Designing an antibody Fv against the bacterial mRNA interferase RelE/StbE

The target was the bacterial mRNA interferase RelE/StbE: MPFEILYHPDVKLYDLQNIDKKTREKIKNVIEKRLRVAPQHYGKPLRKTLKGYWKLRVGDYRVVFKISGDEIWILGIIHRKDVY

The starting antibody Fv, numbered sequentially along each chain, was: VH: DVQLQESGPSLVKPSQTLSLTCSVTGDSVTRRGFSWIRKFPGNRLEYMGYVYARGSTYYNPSLKSRISITRDTSKNQYYLDLNSVTTEDTATYYCANNQLTYWGQGTLVTVSA VL: DIVLTQSPATLSVTPGNSVSLSCRASQSIEFILHWYQQKSHESPRLLIKFAKQLESGIPSRFSGSGSGTDFTLSINSVETEDFGMYFCQQSYDDTGTFGGGTKLEIK

Predicted starting complex, target first:
Amino acid sequence: MPFEILYHPDVKLYDLQNIDKKTREKIKNVIEKRLRVAPQHYGKPLRKTLKGYWKLRVGDYRVVFKISGDEIWILGIIHRKDVY
Amino acid sequence: DVQLQESGPSLVKPSQTLSLTCSVTGDSVTRRGFSWIRKFPGNRLEYMGYVYARGSTYYNPSLKSRISITRDTSKNQYYLDLNSVTTEDTATYYCANNQLTYWGQGTLVTVSA
Amino acid sequence: DIVLTQSPATLSVTPGNSVSLSCRASQSIEFILHWYQQKSHESPRLLIKFAKQLESGIPSRFSGSGSGTDFTLSINSVETEDFGMYFCQQSYDDTGTFGGGTKLEIK
């Protein structure tokens, strides 16, 4: 069955507010349609040393998330230019 | 390692509430989500609903006015209540984890006058 | 609702032969389809997840294929312990719909 999607409060307060409405809706739709149902298929591991942490590209953005049991925590939605 | 076991009555009268318990060992109802599935005579399976580890629920729309899934975290159990049963609710009832990789053995519940 | 239609309803096979079981979805579910086996007096057992991924402990004679709306479970060289019911199930949405099942029986 689908995972429960949980957004970290900072993602709601800061990350999403810096993104225009149309792009926010696209990113949320990708999260709910892909990560919610098959997170390990659509995501890539963030780093070999950070088990349970994943990334997913949506256009110019990187979605950083954690898989814990049947929960997915959205920890960051970061423009790829700001990932250095 | 994870084990699930259904318990409850095998016979329920029409209009009554069917109440079942799933006892979980080797995992936690507060760390994982759990489901109820039933199999009708004639081998049709129905996904009834589930509860997430954080306590939110999903109910199949065909059942949502009649179904309730609750937990007792101190006993590591979760429950099915199905209200206002009819003979069409006669089925084998299974508890399972939300990934459907661990299943209980099933319990037959007959609804008959 | 997403409806899963399995065919045939019953499949008779001589042990040693190979078979294919069909599952068709009423709309695209991408690859979010799972296959279960249920033998008489047993609980369902997961065989294949996400259309093609063999579950741990399942014999390699089982395989899955397909995407979108058309999915196939294949059993190469059927063994006597393989007889029973086979169900497909989707988790593309919350309804978690099961197919009607295919009964695999000895010919």

Every structure and outcome here came from computational prediction, and none was measured in an assay.

1. The first candidate changed light-chain glutamine 53 to glutamate, in CDR-L2. As a result of this substitution, predicted affinity increased. The glutamine had only grazed the target's His41, whereas the glutamate lay against that helical residue and formed a hydrogen bond with it. Elsewhere, heavy-chain Tyr52 gained a hydrogen bond to the backbone of target Phe3. A carboxylate is a good acceptor for the NH of a histidine ring, which probably explained the gain. This candidate became the working design.

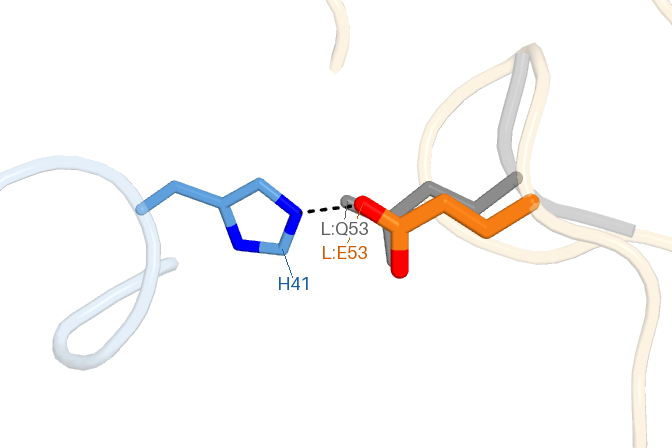
Light-chain glutamine 53 to glutamate is shown beside target His41, with the old side chain in gray, the new one in orange and the target residue in blue. Dashes in these pictures mark polar contacts in a single prediction; a bond that most other predictions lack is treated as absent in the text.

2. The next candidate changed light-chain phenylalanine 31 to histidine, in CDR-L1, and light-chain serine 91 to lysine, in CDR-L3. Next to the working design, it was predicted to bind the target far worse. Phe31 had rested against the target's Ala38, His41 and Tyr42, but the smaller, more polar histidine kept only a faint contact with His41. Lys91 met target Met1, as the serine had. Around them the interface shifted: heavy-chain Tyr47 and Asn98 lost contacts with Met1, and heavy-chain Tyr52 lost its bond to target Phe3. New contacts, including a hydrogen bond from light-chain Tyr92 to target Lys33, did not compensate. Either substitution could have done the damage, and neither was kept.

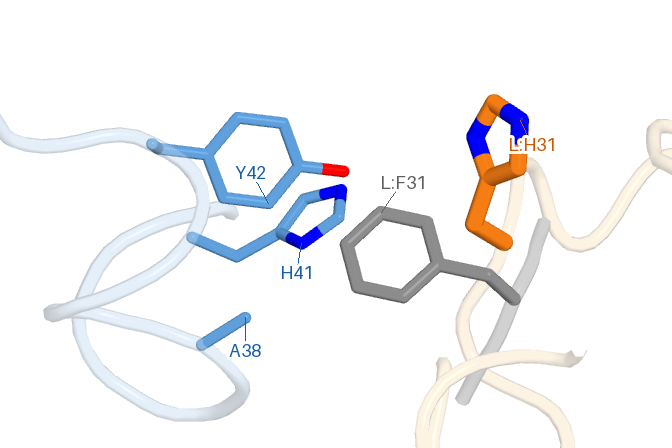
Light-chain phenylalanine 31 to histidine is shown with target Ala38, His41 and Tyr42.

3. The same positions were changed again, light-chain phenylalanine 31 to leucine and serine 91 to threonine. With this pair, modelled binding weakened. Leucine still sat against target His41 but gave up Ala38 and Tyr42, suggesting that a hydrophobic side chain without the broad ring covered too little of the patch. Thr91 merely brushed target Met1 and Val37, where serine had fitted closely against Met1. Both positions lost contact, so the cost could not be assigned to one. The working design stayed as it was.

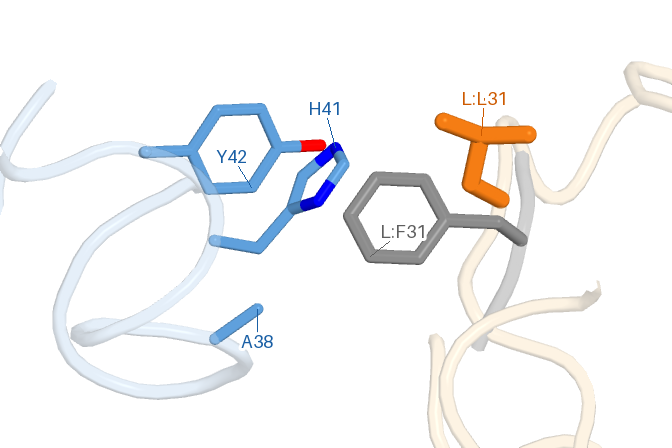
Light-chain phenylalanine 31 to leucine is shown with target Ala38, His41 and Tyr42.

4. This candidate changed neighbors in CDR-L1, light-chain glutamate 30 to isoleucine and phenylalanine 31 to asparagine. Applied to the working design, these substitutions yielded a much looser predicted binder. Glu30 had formed a hydrogen bond with target Tyr42, which an isoleucine side chain cannot do, and Ile30 hardly reached that residue. Asn31 retained only a glancing contact with target His41. The loop had apparently lost both a polar anchor and its nonpolar cover, and the candidate was set aside.

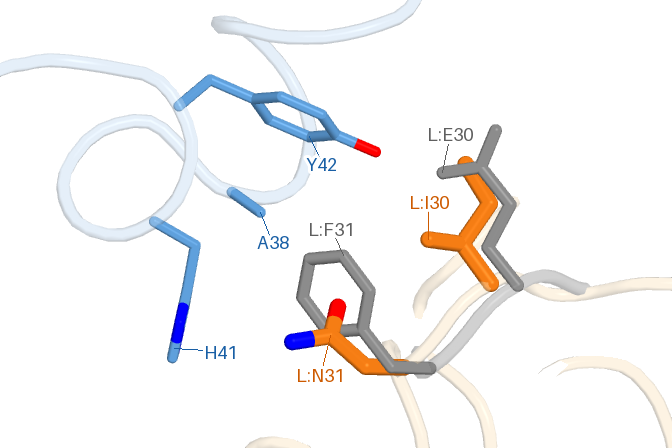
Light-chain phenylalanine 31 to asparagine and glutamate 30 to isoleucine are shown with target Ala38, His41 and Tyr42.

5. Heavy-chain tyrosine 52 to asparagine, in CDR-H2, came together with a reversion of light-chain glutamate 53 to glutamine. After these substitutions, the binder was predicted to hold the target far more loosely than the working design did. Tyr52 had lain against target Phe3 and Glu4 while hydrogen bonding to Arg36 and to the backbone of Pro2 and Phe3. Asparagine offered only a hydrogen bond to Glu4, and heavy-chain Ser56 lost its own bond to that residue. In the light chain, Gln53 scarcely met target His41, and Phe50 lost its contact there too. The reversion undid an earlier gain, and removing the aromatic ring probably added to the cost. Both changes were dropped.

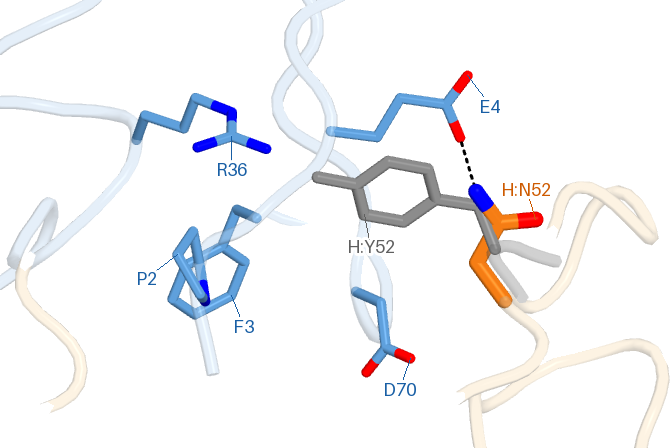
Heavy-chain tyrosine 52 to asparagine is shown with target Pro2, Phe3, Glu4, Arg36 and Asp70.

6. Light-chain threonine 95 to asparagine, in CDR-L3, was tried alone. Once it was in place, binding was expected to stay about level with the working design. Neither side chain made a lasting contact with the target, so exchanging one small polar residue for another presumably left the interface with little to respond to. The working design kept Thr95.

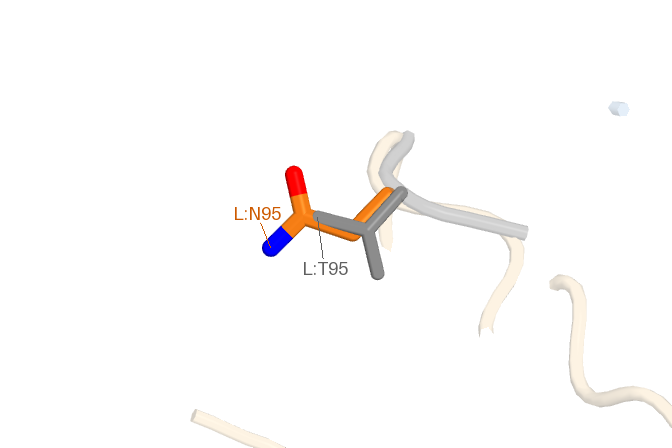
Light-chain threonine 95 to asparagine is shown, with no target residue near enough to be drawn.

7. Another single substitution changed light-chain phenylalanine 31 to isoleucine. As a result, computed affinity decreased. Like leucine before it, isoleucine kept target His41 but lost Ala38 and Tyr42. The effect spread to CDR-L2, where light-chain Phe50 no longer rested on His41 and Glu53 lost its hydrogen bond to it. Because nothing else was changed, this candidate isolated position 31. The flat ring seemed both to span the target patch and to help seat its neighbors around His41, which a branched aliphatic side chain did less well. Phe31 was retained.

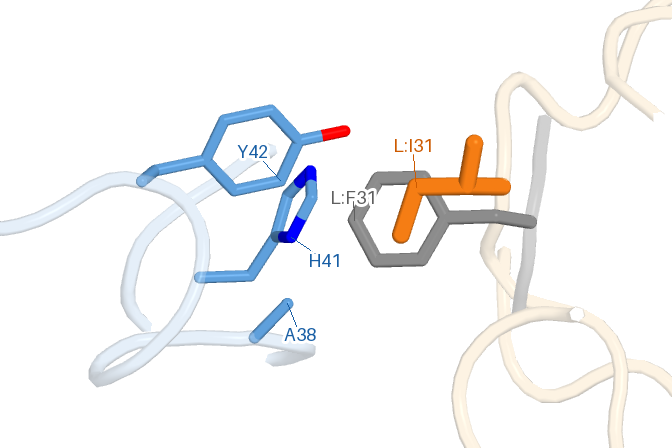
Light-chain phenylalanine 31 to isoleucine is shown with target Ala38, His41 and Tyr42.

8. This candidate combined heavy-chain arginine 54 to leucine, in CDR-H2, with light-chain glycine 96 to alanine, in CDR-L3. Compared with the working design, it bound worse in the prediction. Arg54 had stretched across Glu4, Leu6 and Glu71 on the target's strands, and leucine kept Glu4 and Leu6 but fell short of Glu71. Ala96 lost the glycine's marginal contact with target Met1, while light-chain Tyr92 gained one with target Lys33. A long, positive side chain plausibly suited those acidic strands better, although the alanine may also have contributed. Neither substitution was carried forward.

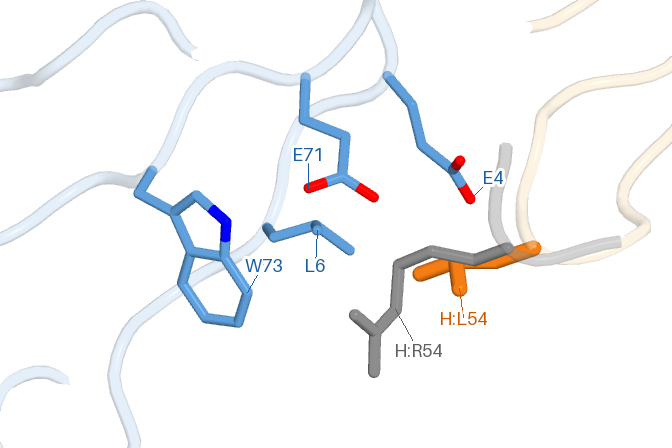
Heavy-chain arginine 54 to leucine is shown with target Glu4, Leu6, Glu71 and Trp73.

9. Within CDR-L2, the next candidate changed light-chain phenylalanine 50 to valine and glutamate 53 to alanine. With these substitutions, predicted binding weakened sharply. Phe50 had covered target Ala38 and His41, whereas valine only skimmed Ala38. Ala53 had no stable contact in place of the glutamate's hydrogen bond and packing at His41. Shortening both side chains seemed to leave this loop almost out of reach of the target, and the working design was unchanged.

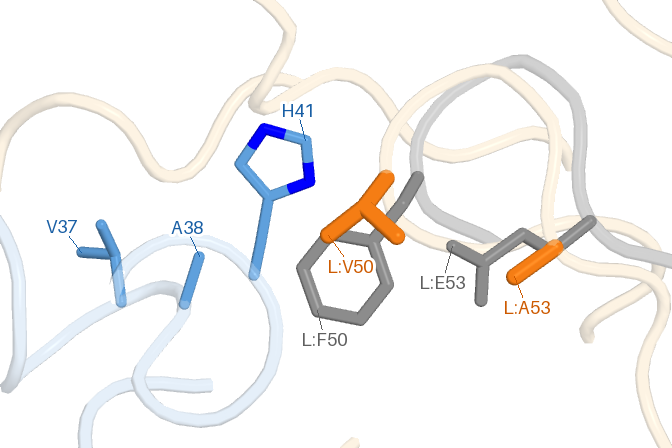
Light-chain phenylalanine 50 to valine and glutamate 53 to alanine are shown with target Val37, Ala38 and His41.

10. Light-chain isoleucine 32 to threonine, in CDR-L1, was paired with light-chain glutamate 53 to phenylalanine. Together they yielded a binder predicted to be far looser. Ile32 had made a hydrophobic contact with target Val37, and Glu53 had bonded to target His41. The candidate could not be placed reliably on the target, so there were no new contacts to explain the result. On chemistry alone, threonine was a poorer partner for valine, and phenylalanine could not replace the glutamate's hydrogen bond. The pair was discarded.

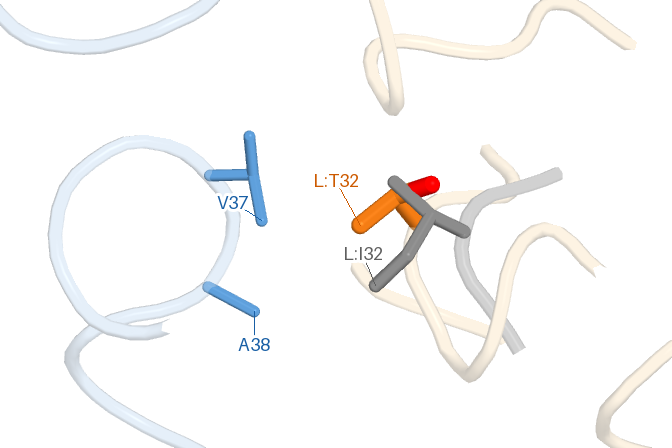
Light-chain isoleucine 32 to threonine is shown with target Val37 and Ala38.

11. This candidate changed heavy-chain glutamine 99 to tyrosine, in CDR-H3, and light-chain glutamate 53 to glutamine. Afterward, the modelled binder held the target more loosely than the working design did. Gln99 had made only slight contact with target Met1, and tyrosine added a hydrogen bond to target Asp70. This time Gln53 kept a hydrogen bond to target His41, though it lost the glutamate's close packing. Given the first candidate, the reversion was a likely source of the loss, but the tyrosine's own effect remained unknown. Neither change was adopted.

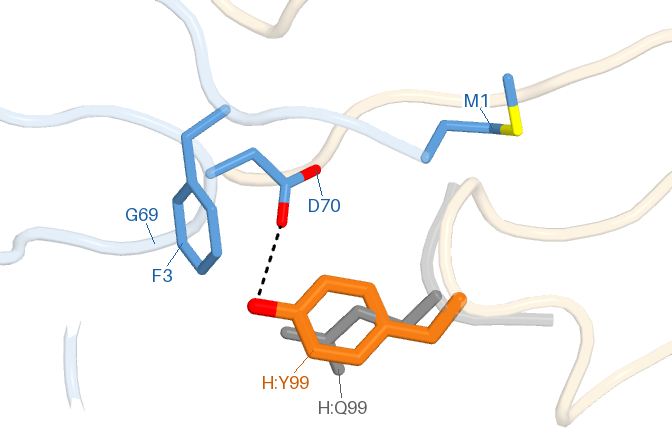
Heavy-chain glutamine 99 to tyrosine is shown with target Met1, Phe3, Gly69 and Asp70.

12. Heavy-chain glycine 33 to glutamate, in CDR-H1, was combined with light-chain phenylalanine 31 to threonine. Once both were made, binding was expected to fall far below that of the working design. Gly33 had bonded through its backbone to target Asp70, and Phe31 had covered target Ala38, His41 and Tyr42. No trustworthy arrangement of the new complex emerged, so any explanation was tentative. Glutamate may have been repelled by Asp70, and threonine probably covered less than the ring had, as with the other replacements at position 31. The working design stood.

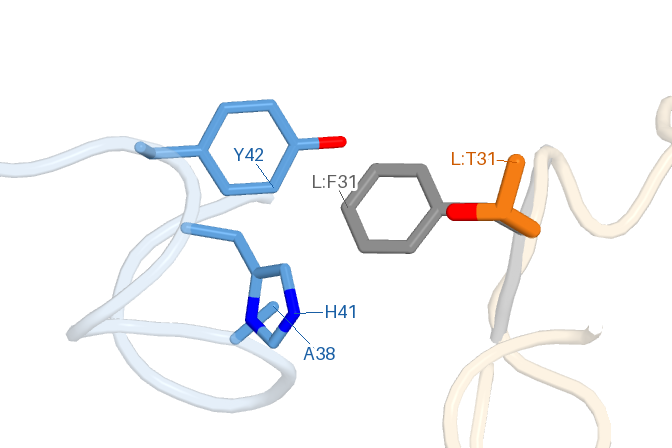
Light-chain phenylalanine 31 to threonine is shown laid onto the earlier design's pose, with target Ala38, His41 and Tyr42.

13. The next candidate changed heavy-chain phenylalanine 34 to tyrosine, in CDR-H1, and heavy-chain tyrosine 52 to phenylalanine. As a result of the pair, predicted affinity increased. Position 34 had no persistent target contact before or after. Phe52 gave up the tyrosine's hydrogen bonds but lay against target Pro2 as well as Phe3 and Glu4. Nearby, heavy-chain Arg31 gained a backbone-to-backbone hydrogen bond with target Asp70 and a contact with Glu71, and heavy-chain Arg32 settled against Asp70. Read alongside the earlier asparagine, this suggested that the ring at position 52 mattered more than its hydroxyl, though Tyr34 might have helped indirectly by adjusting CDR-H1. Both substitutions entered the working design.

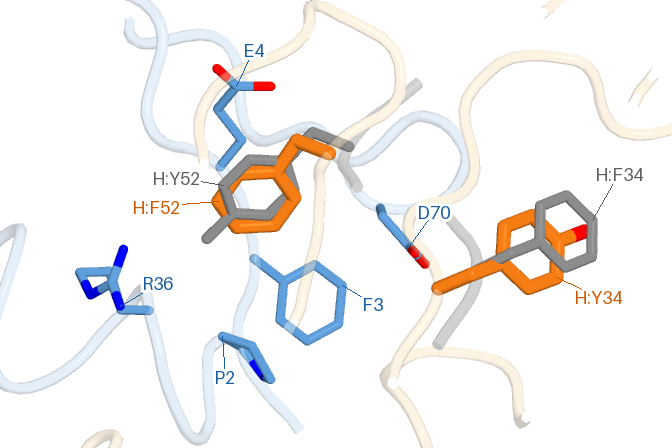
Heavy-chain tyrosine 52 to phenylalanine and phenylalanine 34 to tyrosine are shown with target Pro2, Phe3, Glu4, Arg36 and Asp70.

14. Heavy-chain glycine 33 to phenylalanine came with heavy-chain arginine 54 to leucine. Next to the updated working design, this candidate was computed to bind worse. Phe33 preserved the backbone hydrogen bond to target Asp70 and added packing there. Leu54 kept target Leu6 but lost Glu4 and the salt bridge to Glu71. Elsewhere in the heavy chain, Arg32 gained a salt bridge to Asp70 and Asn98 engaged target Met1 further, while Gln99 lost a contact with target Phe3. Both candidates carrying Leu54 had fared worse, which pointed to the arginine's value without isolating it. The pair was not kept.

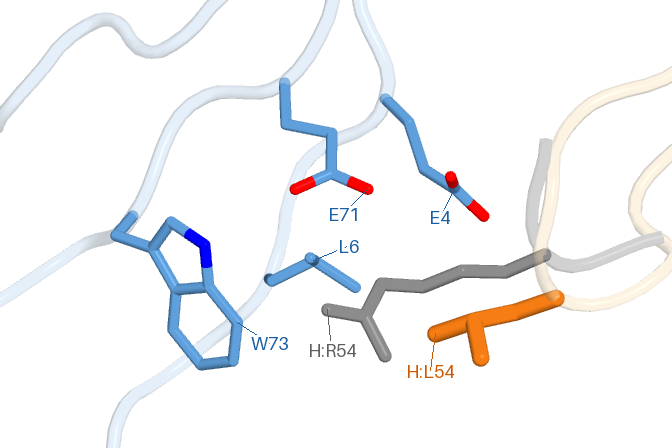
Heavy-chain arginine 54 to leucine is shown with target Glu4, Leu6, Glu71 and Trp73.

15. This candidate changed adjacent CDR-H3 residues, heavy-chain asparagine 98 to leucine and glutamine 99 to arginine. With these substitutions, predicted binding improved. Leu98 exchanged a backbone hydrogen bond with target Met1 for packing against Met1 and Asp70. Arg99 kept the glutamine's contact with target Phe3, hydrogen bonded to the backbone of Met1 and Pro2, and formed a salt bridge with Asp70. Heavy-chain Arg31 lost its recent contacts with Asp70 and Glu71, and Arg32 moved from Asp70 to target Gly69. Arginine's reach and charge appeared to link the target's N-terminus with its acidic loop, although the credit belonged to the pair. Both were carried forward.

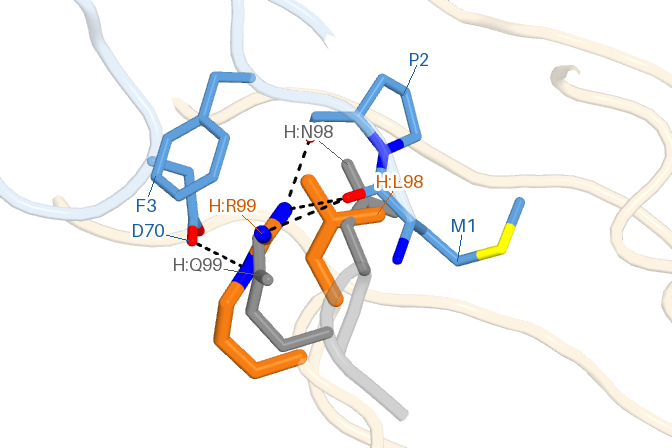
Heavy-chain glutamine 99 to arginine and asparagine 98 to leucine are shown with target Met1, Pro2, Phe3 and Asp70.

That candidate was the best design overall, with a confidently modelled interface and far better predicted binding than the start. It carried light-chain Glu53 and heavy-chain Tyr34, Phe52, Leu98 and Arg99, and its sequence was: VH: DVQLQESGPSLVKPSQTLSLTCSVTGDSVTRRGYSWIRKFPGNRLEYMGYVFARGSTYYNPSLKSRISITRDTSKNQYYLDLNSVTTEDTATYYCANLRLTYWGQGTLVTVSA VL: DIVLTQSPATLSVTPGNSVSLSCRASQSIEFILHWYQQKSHESPRLLIKFAKELESGIPSRFSGSGSGTDFTLSINSVETEDFGMYFCQQSYDDTGTFGGGTKLEIK

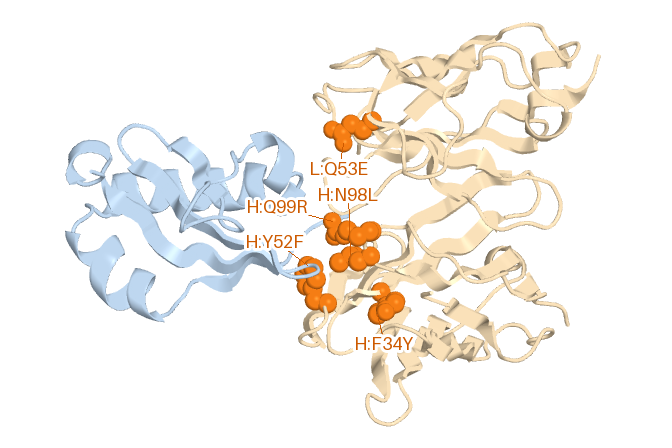
The whole final complex is shown with the target in pale blue, the binder in pale orange and the side chains that differ from the start as orange spheres.

At the target's Ala38, His41 and Tyr42, the predictions favored aromatic cover with hydrogen bond acceptors alongside. The clearest evidence, from single substitutions, was for phenylalanine at light-chain position 31 and glutamate at 53. Light-chain Phe50, Glu30 and Ile32, the last against target Val37, completed this side of the interface, though they were changed only in pairs.

At the target's N-terminus and the acidic Glu4, Asp70 and Glu71, the predictions favored nonpolar packing combined with long, positive side chains. In the heavy chain, that meant an aromatic ring at 52, leucine at 98, and arginines at 54 and 99 to pair with Glu71 and Asp70 respectively. All of these preferences were inferred from paired substitutions.

The predictions argued against smaller or more polar residues at light-chain 31, shortening light-chain 50 and 53, and giving up the carboxylate beside target His41. Less directly, they disfavored removing the ring at heavy-chain 52 or the charge at heavy-chain 54, and replacing heavy-chain Gly33 with an acidic or bulky residue next to target Asp70.